# Nanobody variants against aspartate 1-decarboxylase

The target was aspartate 1-decarboxylase from an unclassified Candidatus Omnitrophota bacterium, and the binder was a 126-residue nanobody. All structures and outcomes here came from computational prediction, and none was measured.

Target sequence: MLRMMCKSKIQKARITKTKLYYEGSIGVDKKILEASNIYPNEIVQVLNLNNGSRLETYVIEEEENSGEIALYGPAARMGQVGDVIIIISRAMVEAKEVQNLKTKVVYVDDNNKIITK

Starting nanobody: QVQLVESGGGLVQAGGSLRLSCAASGLTDDIPAMAWFRRAPGKEREFVAAIGNRGGNTYYADSVKGRFTISRDHAKNTVSLQMNSLRPEDTAVYYCAAKETGRISDMYDESYYEYWGQGTRVTVSA

The predicted pose of the binder on its target:
């Protein structure tokens, strides 16, 4: 039996850009993606603290250390610049391996720079 | 209204140097990704150099690496291209371009640049 588990999450990042007429995705600073074990084209959930929206889209890389978090295409309708979001990456895990799963949690500051918590 | 204005073109002898500048106005992002492209007589426009948005990473065509340096003055929202060791094959119209995304895969591809200047002519004589 497979169970869908939270593999990693990015805590309380701030949207820095929206662009409706662009290829749909969420753009994330490459440094944050590497720290959270999230790959380009991976499907993630985006949870918006400011408006309560939830969406799924794929990830693209933004420049390393840019602090960029961008909603492109249809995702741009689900938030605005300055909104605080949580990004969740999921994995299918065999039930007997669930207790070995350690969710990777990445925290960022108000400028989307990775911090130690 | 977005405007990109190039300056600094001119005539220079082979082995010489020239500095191009591009001033950007009207953009919604105050630190856009910016690039230089060039079009030589009888050829298609080609990538020369780019500088990323907030990260400030730089990207160069192989033909100009080590000779050209792209830089940004954040206070004036300008980008510059320092061209050293110029060769006759560097003769072209140089275009400044800007885009409001920092997406790494888009830096080399002119189709992702939303805004363009009118170009400045550089002629390198033998």

The site centred on the target's acidic stretch from I60 to E68, which ran from a strand into a loop. Around it lay K17, K19 and Y72 on strands, T16, Y22 and E23 in loops, and K30 on a helix.

Numbering is sequential along each chain and follows no antibody scheme. Each step made one or two replacements in the parent, the best nanobody up to that point.

## CDR3 and the target's K19 and E23

With T101E in CDR3, predicted affinity for the target decreased. Neither this variant nor the starting design could be placed confidently on the target, so no contact explained the cost of exchanging a small hydroxyl side chain for an acid. The starting design remained the parent.

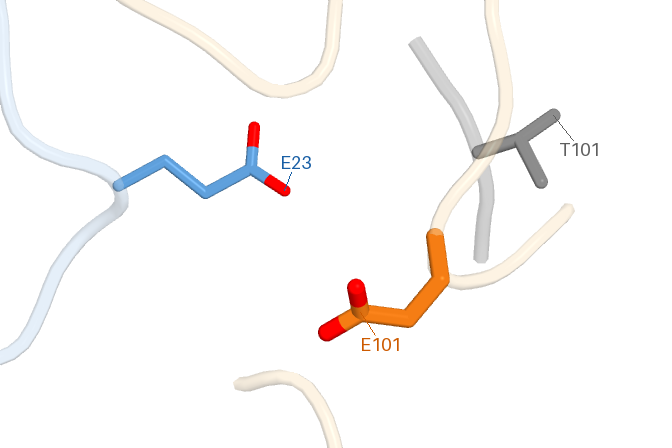
T101E near target E23, with the old binder laid onto the new pose; close-ups show the old side chain in gray, the new in orange and target residues in blue. Throughout, dashed lines are the polar contacts of just the one model drawn; the text counts only contacts that most of the models share.

The E100D and Y112K variant's modelled grip was far tighter than before, and it became the parent. A definite pose emerged, in which CDR3's D100 formed a salt bridge with target K19 and a backbone hydrogen bond to K17, while binder K112 paired with target E23. Both new side chains met an opposite charge, but their shares of the gain could not be separated.

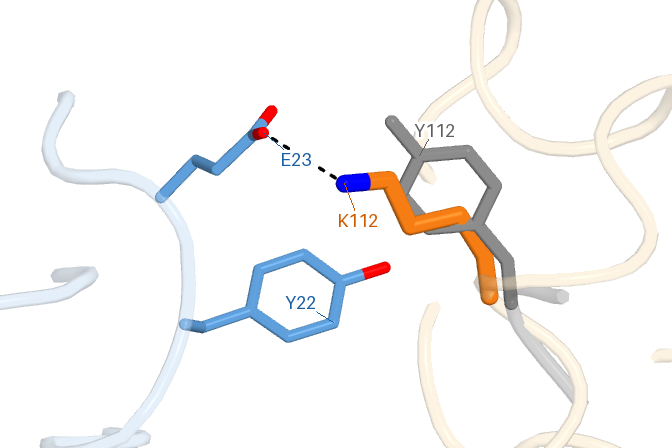
Y112K beside target Y22 and E23.

## CDR2 at E63 and CDR3 around Y22

The N57S and Y59N variant was predicted to bind far worse. In the parent, both CDR2 residues lay against target E63 and hydrogen-bonded to it, and N57 also reached the backbone of target E64. The variant had no reliable pose. Both replacements were polar but shorter, and may have fallen short of these partners.

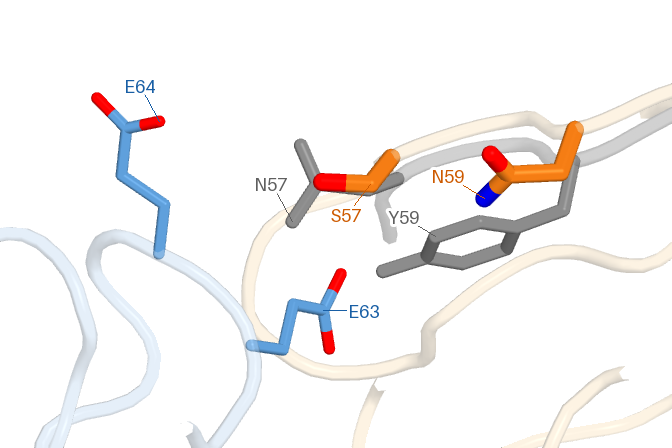
N57S and Y59N with target E63 and E64.

Next came K112L, and computed affinity worsened sharply. Leucine could not replace the lysine's salt bridge with target E23, and the binder's placement became uncertain. Since the designs with tyrosine here had also lacked a clear pose, the positive charge probably helped to settle CDR3 on the target.

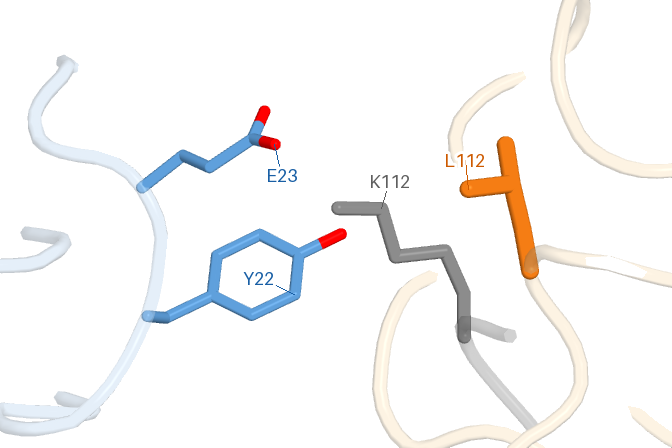
K112L near target Y22 and E23.

The T101W and R103H variant looked, in prediction, like a far worse binder than the parent. Binder T101 had nestled against target K19, Y22 and Y72, hydrogen-bonding to Y22. Binder R103 had lain along target Y22, I60 and Y72, with hydrogen bonds to S25, E62 and the E23 backbone. No dependable pose remained, perhaps because of tryptophan's bulk, histidine's shorter reach, or both.

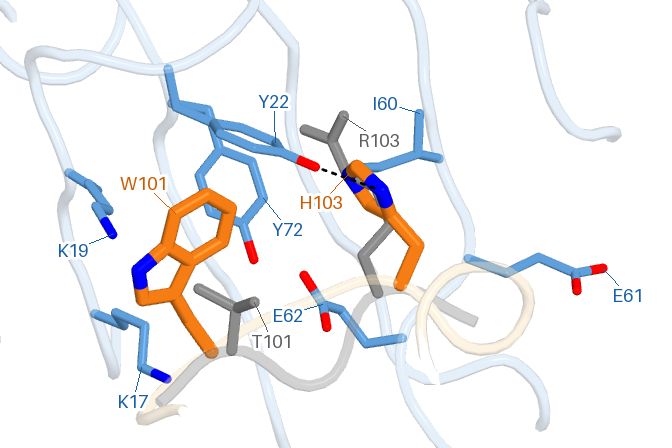
T101W and R103H among target K17, K19, Y22, I60, E61, E62 and Y72.

With N57F alone, expected affinity fell steeply. The asparagine's hydrogen bonds to target E63 and the E64 backbone gave way to an uncertain pose. A large ring with no hydrogen-bond donor seemed a poor partner for this acidic loop, and the parent was kept.

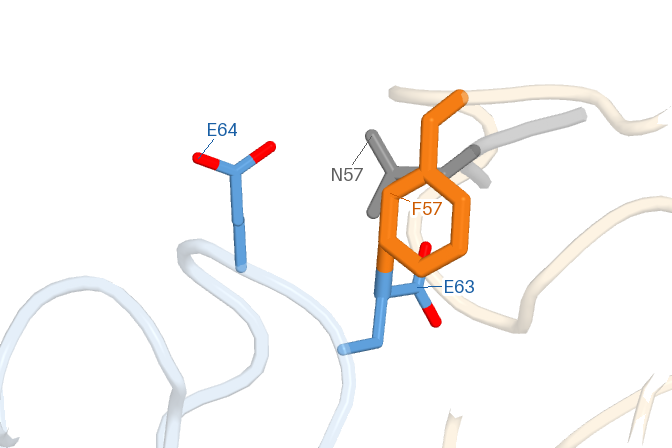
N57F beside target E63 and E64.

## CDR2 and CDR3 along the acidic stretch

The N53L variant's predicted grip was much tighter than before, and the replacement was carried forward. In CDR2, asparagine had only grazed target E63, S66 and E68, and leucine merely brushed E63. Nearby, binder R54 came to rest against target E68, while binder Y59 lost its hydrogen bond to E63. Leucine's own contacts did not explain the gain; it may have acted by shaping CDR2.

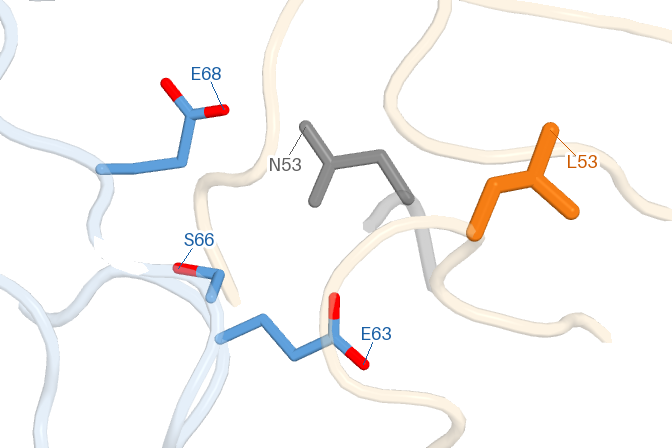
N53L with target E63, S66 and E68.

The N57D and I104T variant was computed to bind far worse than this new parent. Binder D57 lost the hydrogen bond to the target's E64 backbone and put a negative charge beside E63 and E64. In CDR3, T104 added hydrogen bonds to target E61 but gave up isoleucine's packing against K30 and E61. Charge repulsion and the smaller nonpolar surface were both plausible causes.

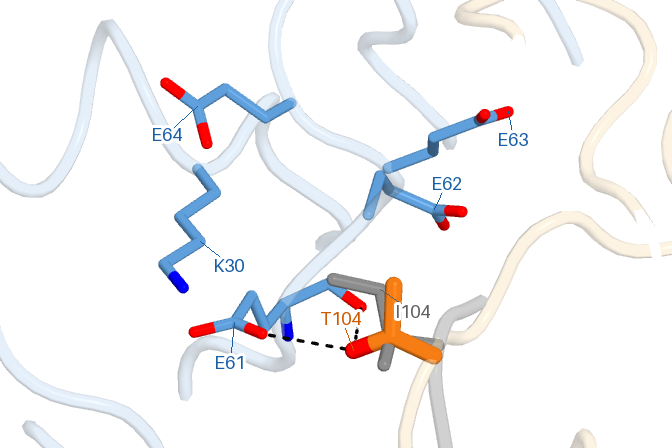
I104T against target K30 and E61 through E64.

L53G followed, and predicted affinity worsened greatly. Where leucine had skimmed target E63, glycine made a backbone hydrogen bond to it, and binder M107 also moved against it. However, binder G56 lost its bond to E63, N57 its packing there, and R54 its packing against target E68. This again suggested that leucine organised its neighbours, which flexible glycine would do poorly.

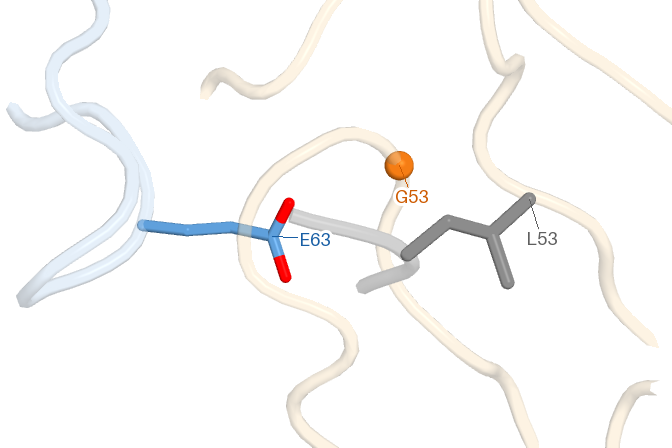
L53G next to target E63.

The I104G variant looked like a much weaker binder than the parent in the modelling. Isoleucine had covered target K30, E61, E62 and E63 and paired backbone to backbone with E61. Glycine kept only glancing contact with E62 and E63, and binder R103 and D106 lost contacts too. The branched side chain probably both covered the nonpolar stems of these charged residues and steadied CDR3.

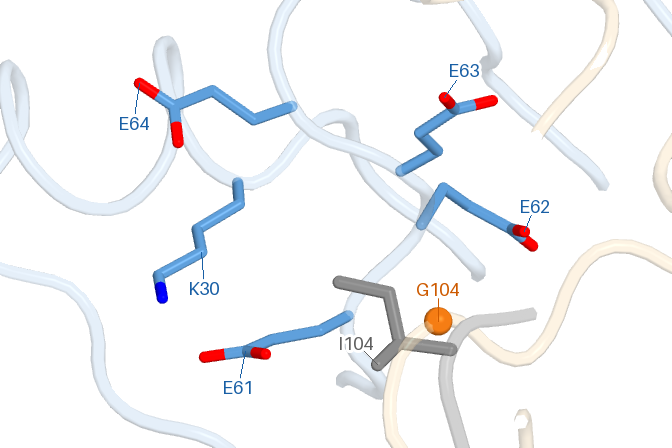
I104G with target K30 and E61 through E64.

With D30R and N57G together, predicted affinity decreased. Position 30, in CDR1, had no lasting contact with the target as either residue. Binder G57 kept the backbone hydrogen bond to target E63 but lost the asparagine's side-chain contacts with E63 and E64. That loss was the likelier cause, although an indirect effect of the charge reversal could not be excluded.

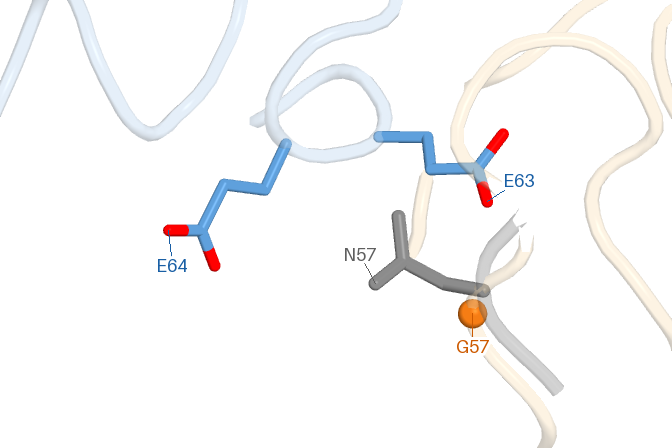
N57G beside target E63 and E64.

The R54K and G55R variant's computed grip was far looser than before. Binder R54 had rested on target S66 and E68, forming a salt bridge with the latter, while the G55 backbone bonded to target E63. The variant could not be placed reliably. A large side chain at 55 may have distorted a turn suited to glycine, though the lysine could also have contributed.

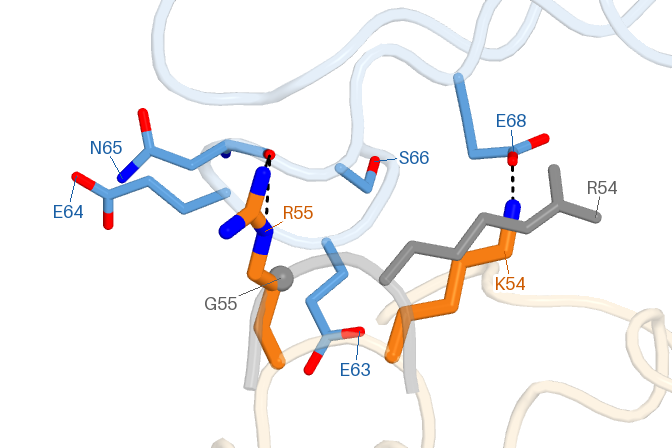
R54K and G55R along target E63, E64, N65, S66 and E68.

The G102Y and I104N variant was expected to bind far worse. Binder Y102 kept glycine's backbone pairing with target E63, lost its bond to E62, and spread over E63, S66 and E68. Binder R54 lost its packing and salt bridge with E68, possibly displaced by the ring. Meanwhile N104 gained a hydrogen bond to target E61 but no longer packed against K30, E62 or E63.

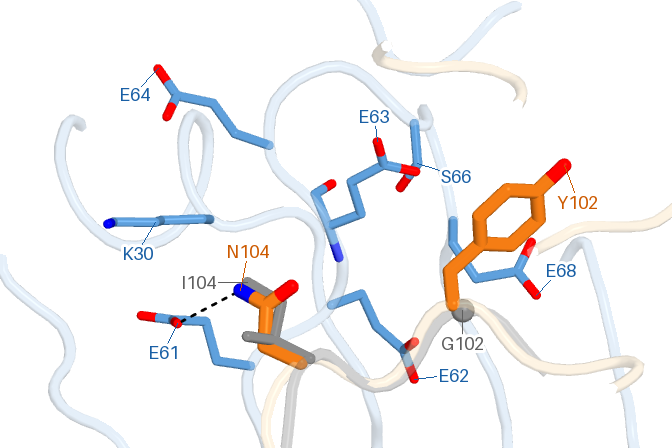
G102Y and I104N among target K30, E61 through E64, S66 and E68.

## The Y22 patch and the edge of CDR2

T101W was then paired with R103Y, and modelled affinity worsened severely. Binder W101 lay against target K17, T18 and K19, trading threonine's packing and side-chain bond at Y22 for a backbone bond. Binder Y103 still touched target Y22, I60 and Y72 but made none of arginine's hydrogen bonds, nor its salt bridge with E23. Binder G102 also lost its pairing with E63. Aromatic packing apparently could not make up for these polar contacts.

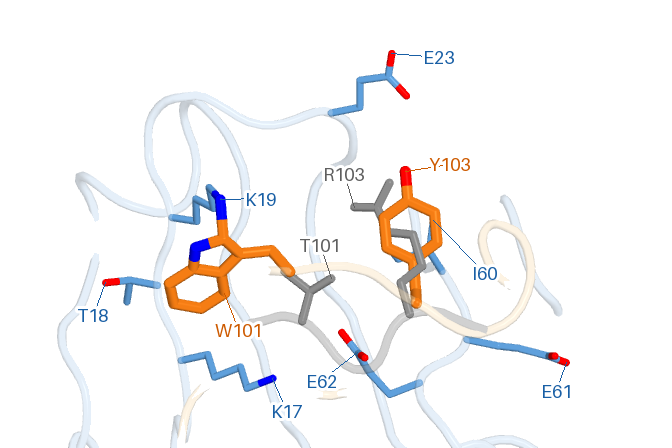
T101W and R103Y with target K17, T18, K19, E23, I60, E61 and E62.

The Y59P variant looked like a far poorer binder than the parent in prediction. Tyrosine had only brushed target E63, and proline made no stable contact, so little was lost directly. Yet binder N57 lost its bond to the target's E64 backbone, and R103 left target Y72. Proline restricts the backbone and lacks an amide hydrogen, so it may have deformed the end of CDR2.

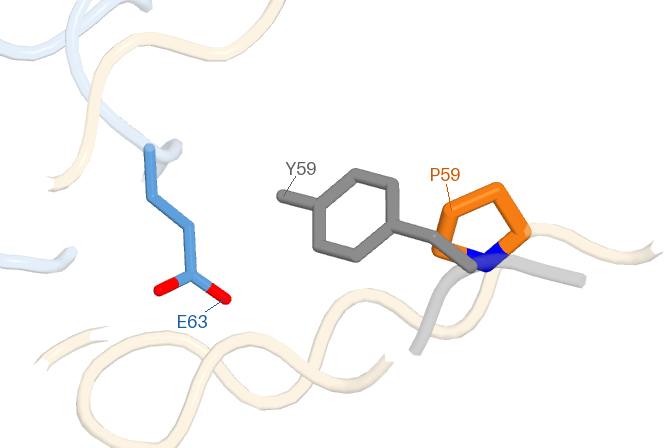
Y59P near target E63.

With T101M and R103Y, expected affinity dropped sharply. Binder M101 only grazed target K17 and K19, abandoning threonine's hold on Y22. Of arginine's broad network, Y103 retained just the packing against target Y22. Every replacement of R103 had been accompanied by one at T101, so neither position could take the blame alone.

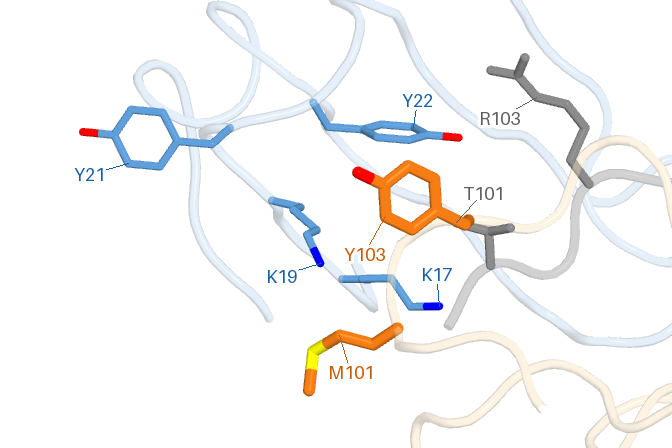
T101M and R103Y near target K17, K19, Y21 and Y22, with the old binder laid onto the new pose.

## Around the target's E68

The R54K and I104V variant's predicted grip was looser than before. Lysine preserved arginine's packing against target S66 and E68, along with the salt bridge. Valine kept the backbone pairing with target E61 and packing against E61 and E62, but no longer reached K30 or E63. The contacts pointed to valine's missing carbon, although neither replacement was tested alone.

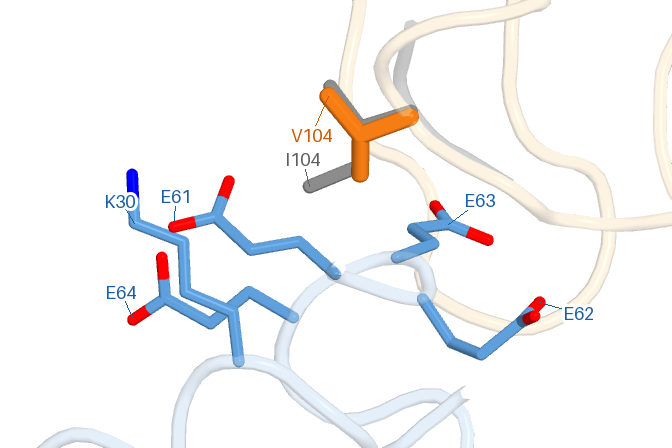
I104V against target K30 and E61 through E64.

The P32R variant was predicted to bind better, and it was kept. In CDR1, proline had scarcely reached target E63. Arginine lay against target E68, formed a salt bridge with it and hydrogen-bonded to the T16 backbone, apparently outweighing the like charge of nearby K17. Binder R54 exchanged packing against E68 for a bond to the S66 backbone, D100 settled against target K19, and R103 left target Y72.

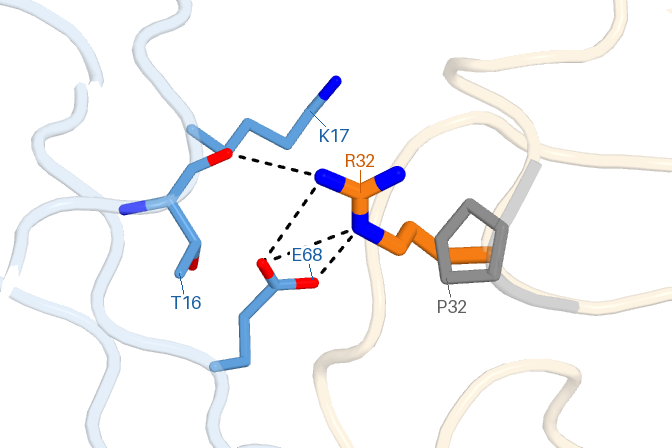
P32R with target T16, K17 and E68.

## The whole interface

The best design of the series carried P32R, N53L, E100D and Y112K. It was predicted to bind far better than the start, with a confidently modelled interface.

Final nanobody: QVQLVESGGGLVQAGGSLRLSCAASGLTDDIRAMAWFRRAPGKEREFVAAIGLRGGNTYYADSVKGRFTISRDHAKNTVSLQMNSLRPEDTAVYYCAAKDTGRISDMYDESKYEYWGQGTRVTVSA

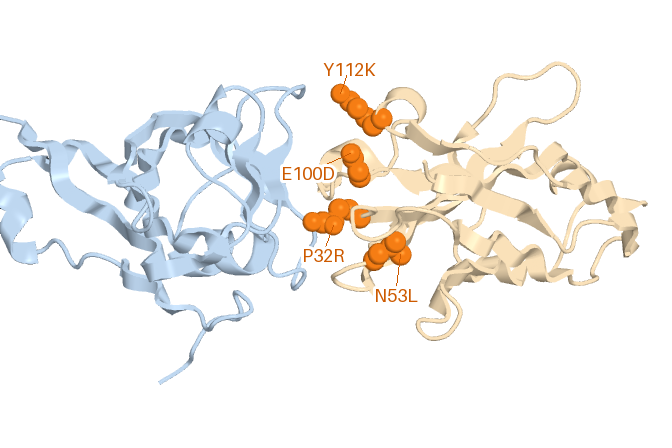
The whole final complex, with the target in pale blue, the binder in pale orange and side chains that differ from the start as orange spheres.

The predictions favored a binder that met the target's acidic stretch with backbone hydrogen bonds, from G55, G56 and N57 in CDR2 and from G102, R103 and I104 in CDR3. Within that core they preferred a neutral amide at 57 and a branched nonpolar side chain of isoleucine's size at 104. Compact T101 and long, cationic R103 suited the surface around target Y22, to which binder D106 also hydrogen-bonded. Leucine at 53 and tyrosine at 59 seemed to matter through loop shape.

Around the core, the predictions favored matched charges: binder R32 and R54 at target E68, R103 at target E23, and D100 and E114 at target K19. Lysine was also strongly preferred to leucine at 112, although its salt bridge was not among the final contacts.

They disfavored glycine at 53 or 104, phenylalanine at 57 and proline at 59. They also ran against paired replacements that put an acid at 57, added bulk at 55, 101 or 102, removed R103, or made 104 smaller or more polar.